# Design review of a minibinder against ribosomal protein bS6

The starting design was a 66-residue helical minibinder directed at the small ribosomal subunit protein bS6 from Nitrospirota.

Target sequence: MNIMSTYEAIFIINANLPDDETAGVIKKMQDVVAKQGGEIVTFEDWGKKKLAYEVQKQKRGHYVYFRMKGGAAMVSELERQFKLTDTVIRYLIVKLVKELRVRPPAKEKKSGPKKDAPRAASAGPAAASSGA

Starting binder sequence: SEKEENKLFRDAMYMRLQYYKEKGIYGPGAENQAKQMLDQARELMKDDPESYKEVRKIYDEFIASQ

This is the structural model for those sequences.
């Protein structure tokens, strides 16, 4: 039985890439996790967001979030791939040591639904979830 | 550049903590994650105290919101 830990990774991709190249970067990193025996338990593609400051003449970055289970080798290889991949302009990995608590959503449910939480959107672009 | 990397680190940290806020994630686990990011910033930003001050402000505001 393998003992695994949970990690959170966020990485920022150059927002000037065509969508298919961005998807390729995301898939590459998902494949790294899988090849190291890991599992992405939560995947969220947050899309393009404004950066607080202009970086490399860019005002936006494409943010991606993984929560993943695996060993230290997975983390080391993922970091190596982030560093080697020029289109990843930043990353941040931390180990999840204490379980995350979630507050119950008390009031929003009473206002009635609406429009489809539209968005489920963060999960909806299923393309992202399929990469997991 | 090194300062651009520090700004991106700050943005990544801010976005993750906003994600916690949006999902209602809180408590000792969330605080531990924020502290790990602050500790990484302290090392990364040894020569960039202005960026570190901004990261520390993000951290302090998150802890206060807990």
């Amino acid at each position: 039985m393998n003992i695994m830990s949970t990690y959170e990774a966020i990485f920022i991709i150059n927002a000037n890439l065509p969508d298919d190249e961005t998807a390729g970067v995301i898939k590459k990193m998902q494949d790294v996790v899988a090849k190291q025996g890991g599992e992405i338990v939560t995947f969220e593609d947050w899309g393009k967001k404004k950066l607080a400051y202009e970086v490399q003449k860019q005002k936006r970055g494409h943010y991606v979030y993984f929560r993943m289970k695996g060993g230290a080798a997975m983390v080391s290889e993922l970091e190596r791939q982030f560093k080697l991949t020029d289109t990843v302009i930043r990353y941040l990995i931390v180990k999840l040591v204490k379980e995350l608590r979630v507050r119950p959503p008390a009031k929003e449910k009473k206002s009635g639904p609406k429009k489809d939480a539209p968005r489920a959107a963060s999960a909806g672009p299923a393309a992202a979830s399929s990469g997991a | 550049s090194e300062k651009e990397e520090n700004k991106l680190f700050r943005d990544a940290m801010y976005m993750r903590l906003q994600y916690y806020k949006e999902k209602g994630i809180y408590g000792p686990g969330a605080e531990n994650q924020a502290k790990q990011m602050l500790d990484q910033a302290r090392e990364l930003m040894k020569d960039d105290p202005e960026s570190y001050k901004e990261v520390r402000k993000i951290y302090d505001e998150f802890i206060a919101s807990q």

The binder's first helix lay across the target's β-strands, with Phe9 and Ala12 against target Leu92, and Met15 and Tyr19 against target Trp46. The loop that followed paired its backbone with target Arg101 and Arg103, while the second helix ran along target Ile93 to Leu96.

All structures and binding effects described here, however plausible, were computed rather than measured. Each step made one mutation in the best design so far, and only a predicted improvement was carried forward.

Step 1. Alanine 12, in the first helix against target Leu92, was changed to proline. This rendered the binder far less sticky toward the target in the prediction. Pro12 added contact with target Ile10, but binder Glu4 and Glu5 lost their holds on the target. Proline lacks a backbone NH and probably disturbed the helix.

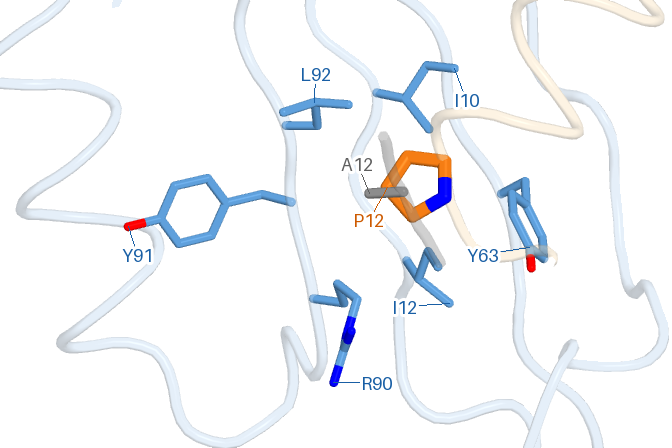
Alanine 12 to proline near target Ile10 and Leu92, with the old side chain gray, the new one orange and target residues blue. The close-ups each come from a single predicted structure, whose polar contacts are dashed; only those that persist from model to model count as bonds in the text.

Step 2. Glutamate 5, near the start of that helix and joined to target Arg90 by a backbone hydrogen bond, was changed to methionine. The variant was predicted to bind better than the starting design and was carried forward. Met5 kept the bond and also packed against Arg90, whose long side chain offers some nonpolar surface. That packing may have outweighed the contacts lost by binder Glu4 and Lys7.

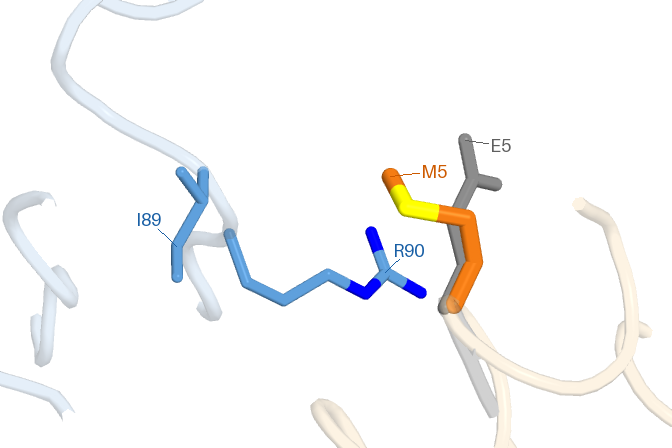
Glutamate 5 to methionine beside target Ile89 and Arg90.

Step 3. Alanine 12, now only grazing target Ile10, Ile12, Tyr63 and Leu92, was changed to leucine. The mutation weakened predicted affinity. Leu12 pressed on all four, plus target Phe11, Arg90 and Tyr91, while binder Leu8 was displaced from target Ile12. The space was probably too small to take leucine without disturbing the helix's fit.

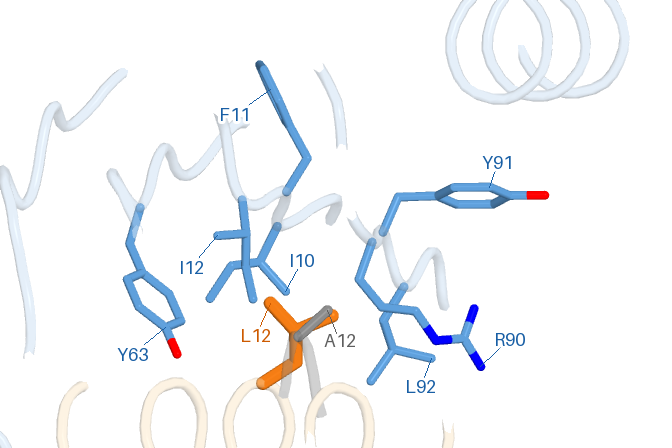
Alanine 12 to leucine among target Ile10, Ile12, Tyr63 and Leu92.

Step 4. Glutamine 33, in the second helix, was changed to histidine. It had hydrogen-bonded to target Glu8 and the backbone of Lys95, and rested on Leu96. As a result of the mutation, computed affinity fell sharply. His33 lay against target Val94 and Leu96 but made neither bond, and binder Met5 lost its bond to target Arg90. The ring may have fitted this site less readily than a flexible amide.

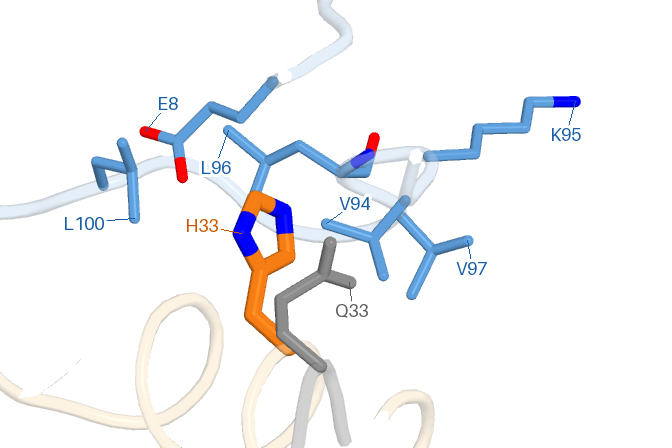
Glutamine 33 to histidine near target Glu8, Val94, Lys95 and Leu96.

Step 5. Glutamine 33, with the same bonds to target Glu8 and Lys95, was changed to methionine. This variant was predicted to bind much less tightly than the best design so far. Met33 packed against target Glu8, Val94, Lys95 and Leu96 but could not replace the hydrogen bonds, so it probably covered polar groups without satisfying them.

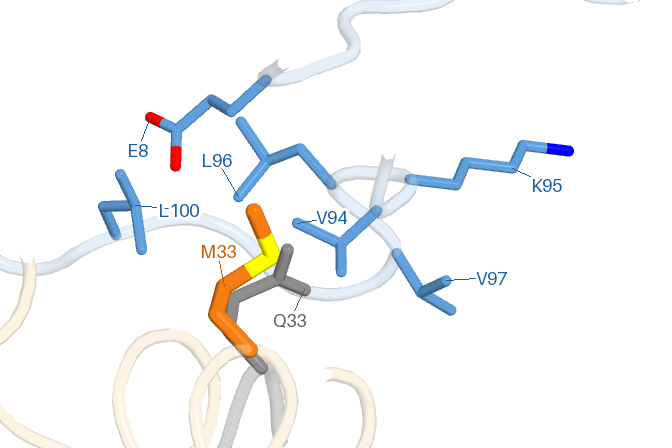
Glutamine 33 to methionine near target Glu8, Val94, Lys95 and Leu96.

Step 6. Leucine 8, in the first helix against target Ile12, Ile89 and Arg90, was changed to lysine. The modelled binder became less sticky toward the target. Lys8 touched the same three residues, so the likely cost was chemical: a positive charge beside two isoleucines and an arginine.

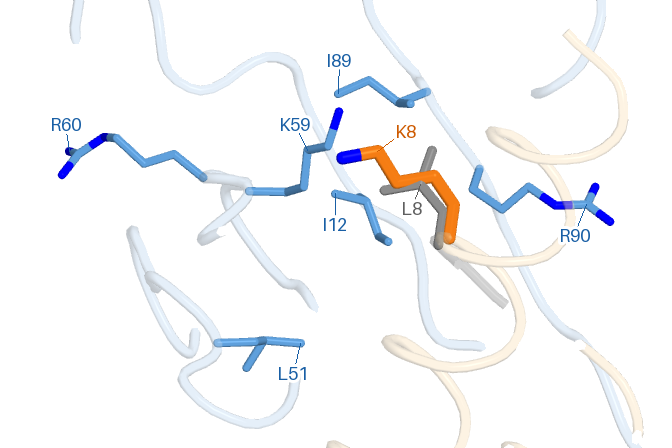
Leucine 8 to lysine beside target Ile12, Ile89 and Arg90.

Step 7. Arginine 16, in the first helix, was changed to leucine. It had formed a salt bridge with target Glu8, bonded to the backbone of Leu92 and packed against Ile10 and Tyr65. Compared with the best design so far, the variant was predicted to bind better, and it was carried forward alongside Met5. Leu16 retained only the Ile10 and Tyr65 contacts, and binder Ala12 settled against target Leu92. Accommodating a bulky, charged group here may have cost more than its polar contacts returned.

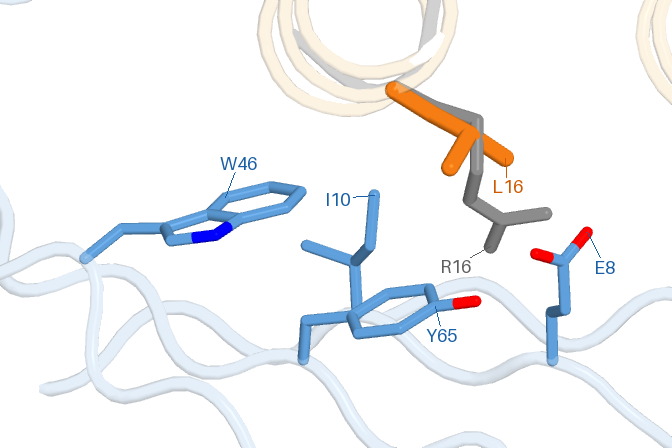
Arginine 16 to leucine near target Glu8, Ile10 and Tyr65, with the old binder laid onto the new pose.

Step 8. Methionine 37, in the second helix against target Leu92, was changed to asparagine. The mutation greatly weakened predicted affinity. Asn37 only brushed target Leu92 and Val94. A polar amide was probably a poor neighbor for these nonpolar residues, and asparagine also tends to destabilize helices.

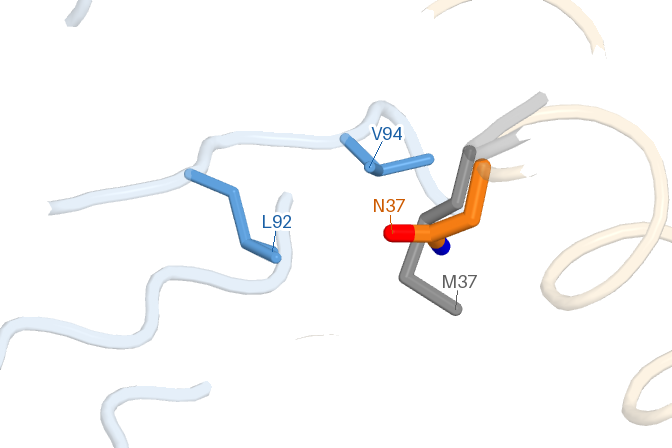
Methionine 37 to asparagine beside target Leu92 and Val94.

Step 9. Glutamine 33 was again changed to histidine, now in the design carrying Leu16, where it bonded to target Glu8 and rested on Leu96. Computed affinity decreased. This time His33 bonded to both Glu8 and the Lys95 backbone and packed more widely, reaching target Val94 and Leu100. The contacts did not explain the loss, and restoring hydrogen bonds was evidently not enough.

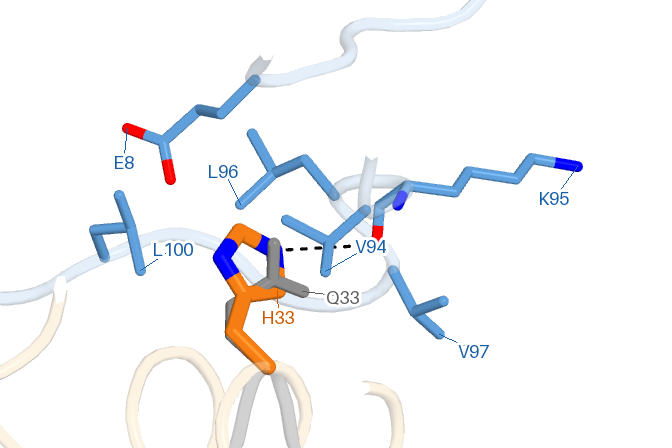
Glutamine 33 to histidine near target Glu8, Lys95, Leu96 and Leu100.

Step 10. Methionine 15, in the first helix against target Trp46, Lys49 and Tyr63, was changed to isoleucine. The variant was predicted to bind about as tightly as the best design so far, which stayed in place. Ile15 kept all three contacts and added target Leu51, suggesting that either nonpolar shape could cover this patch.

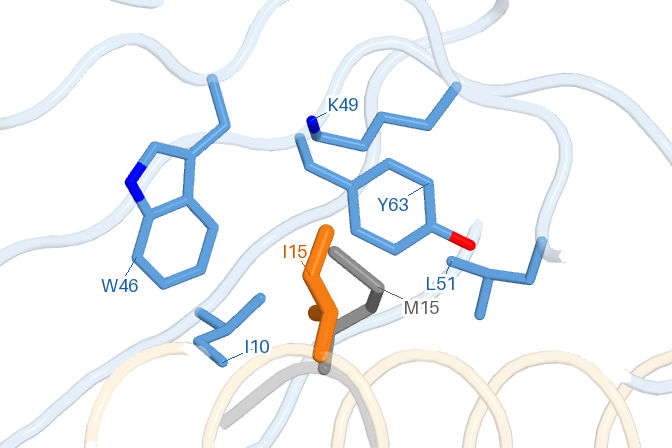
Methionine 15 to isoleucine among target Trp46, Lys49, Leu51 and Tyr63.

Step 11. Tyrosine 19, late in the first helix, was changed to histidine. It had hydrogen-bonded to target Glu44 and packed against Glu44, Trp46 and Tyr65. The modelled binder was about as sticky as before. His19 retained only the Trp46 contact, so a smaller ring against the tryptophan appeared sufficient.

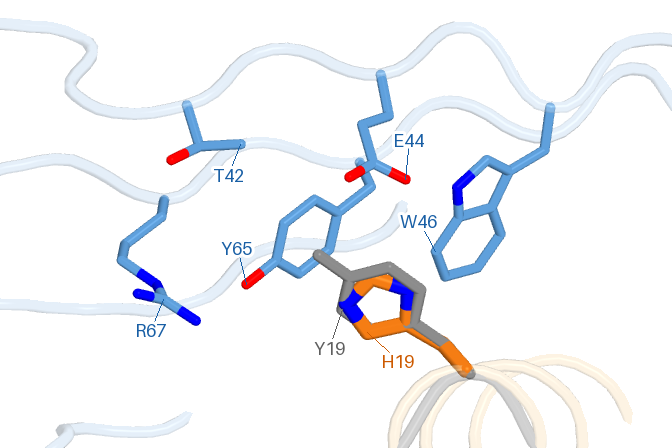
Tyrosine 19 to histidine near target Glu44, Trp46 and Tyr65.

Step 12. Glycine 24, in the loop and hydrogen-bonded backbone to backbone with target Arg103, was changed to serine. The two versions were predicted to bind about equally well. Ser24 kept the bond, which needed no side chain, and the loop apparently had room for a small one.

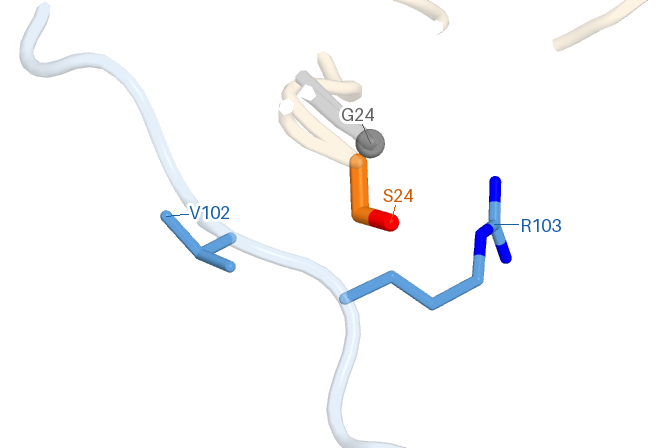
Glycine 24 to serine beside target Val102 and Arg103.

Step 13. Tyrosine 19, whose hydroxyl could bond to target Glu44, was changed to phenylalanine. The mutation left predicted affinity essentially as it was. Phe19 still packed against target Glu44, Trp46 and Tyr65, which suggested that the lost hydrogen bond had contributed little.

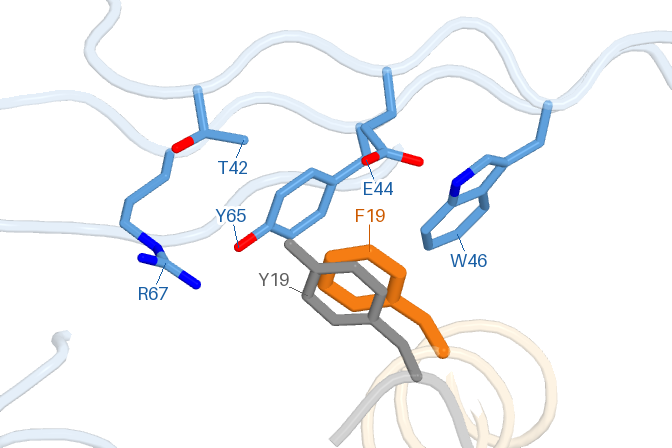
Tyrosine 19 to phenylalanine near target Glu44, Trp46 and Tyr65.

Step 14. Alanine 30, in the second helix and in faint contact with target Leu100, was changed to proline. Computed affinity held. Pro30 made the same marginal contact. Unlike position 12, this site lay at the edge of the interface and near the start of its helix, where proline is usually easier to accommodate.

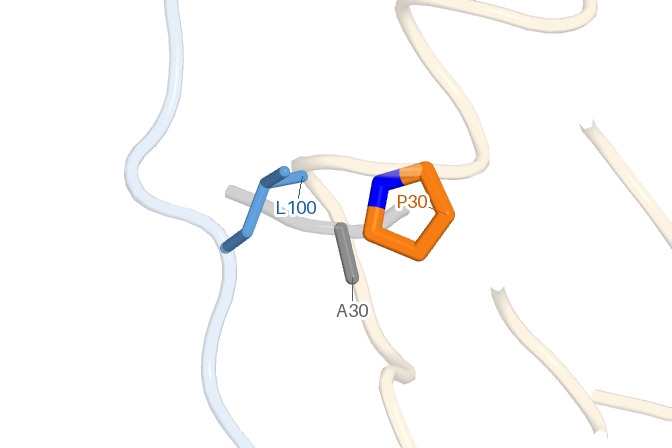
Alanine 30 to proline near target Leu100.

Step 15. Tyrosine 19, lying against target Glu44, Trp46 and Tyr65, was changed to arginine. This variant was expected to bind about as tightly as the best design so far. Arg19 preserved that packing and formed salt bridges with target Glu8 and Glu44. The cost of taking these charges out of water may have offset the gain from pairing them.

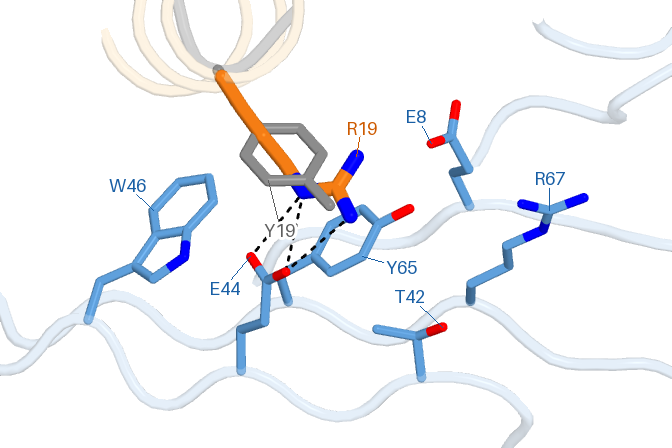
Tyrosine 19 to arginine near target Glu8, Glu44, Trp46 and Tyr65.

Step 16. Methionine 37, resting on target Leu92, was changed to valine. In the prediction, the binder was hardly more or less sticky. Val37 only skimmed target Leu92 and Val94, just as asparagine had. Their different outcomes suggested that nonpolar character mattered more here than reach.

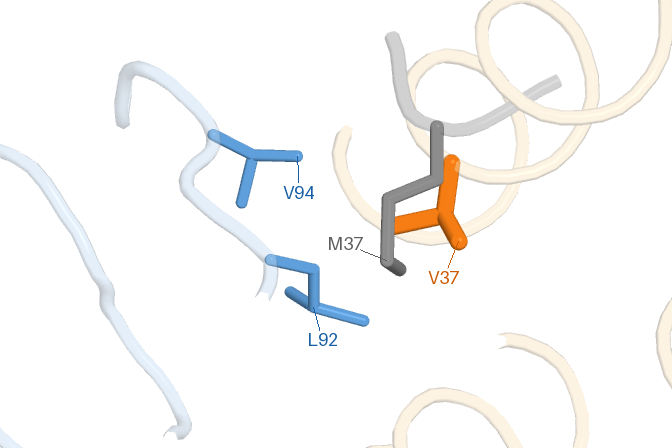
Methionine 37 to valine beside target Leu92 and Val94.

Step 17. Tyrosine 19, with its contacts to target Glu44, Trp46 and Tyr65, was changed to leucine. The variant was predicted to bind far worse than the best design so far. The binder shifted, placing Leu19 against target Ile10, Trp46 and Lys49, while binder Met5 lost target Arg90 and Leu8 lost target Ile12. Every tolerated residue here had a flat ring or guanidinium group, so leucine's branched shape may have seated the helix differently.

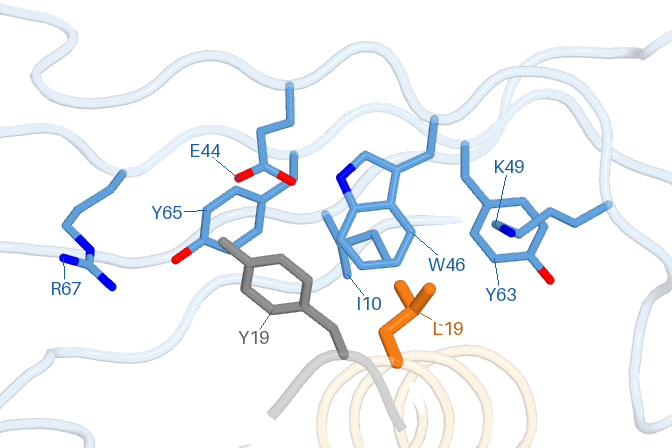
Tyrosine 19 to leucine near target Ile10, Glu44, Trp46 and Lys49.

Step 18. Leucine 16, against target Ile10 and Tyr65, was changed to glutamine. The mutation left predicted affinity about the same. Gln16 kept Tyr65 and traded the Ile10 contact for a hydrogen bond to target Glu8, while binder Met37 gained contact with target Val94. The benefit in step 7 may therefore have come more from removing arginine than from adding a nonpolar residue.

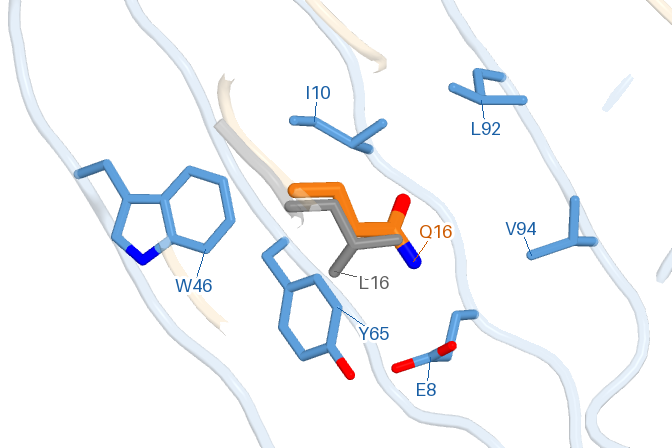
Leucine 16 to glutamine near target Glu8, Ile10 and Tyr65.

The best design overall came from step 7 and carried two mutations, glutamate 5 to methionine and arginine 16 to leucine. It was predicted to bind far better than the starting design, with a confidently modelled interface.

Final binder sequence: SEKEMNKLFRDAMYMLLQYYKEKGIYGPGAENQAKQMLDQARELMKDDPESYKEVRKIYDEFIASQ

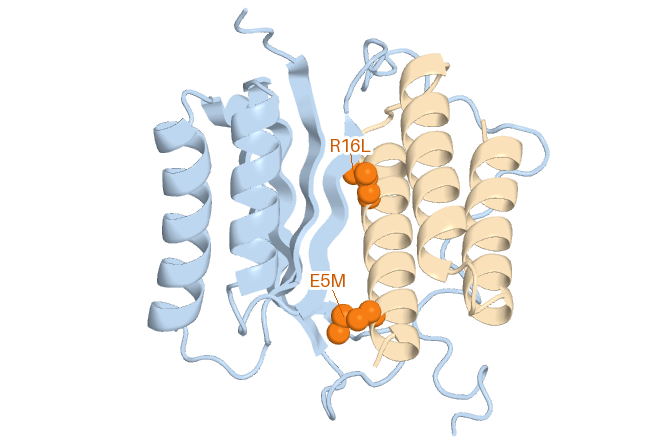
The whole final complex, with the target pale blue, the binder pale orange and the side chains that differ from the start as orange spheres.

For this target, the predictions favored a first helix seated closely on the β-strands, with mostly uncharged side chains at the center. That meant methionine at binder position 5 against target Arg90, leucine at 8 against Ile12 and Ile89, and a small alanine at 12 against Leu92. Position 15 took methionine or isoleucine, and position 16 took leucine or glutamine. Position 19 accepted tyrosine, phenylalanine, histidine or arginine against target Trp46.

In the second helix, the predictions favored glutamine at 33, facing target Glu8, and a nonpolar residue at 37, near Leu92. Binder positions 24 and 30 tolerated the small changes tried. Binder Phe9, Tyr20, Lys23, Ile25, Tyr26, Gln36 and Gln40 also made contacts, but their preferences went untested.

The choices to avoid, by the same predictions, were lysine at 8, proline or leucine at 12, arginine at 16, leucine at 19, histidine or methionine at 33, and asparagine at 37. Extra contacts and salt bridges did not reliably raise predicted affinity, and a side chain's size, shape and polarity appeared to be better guides.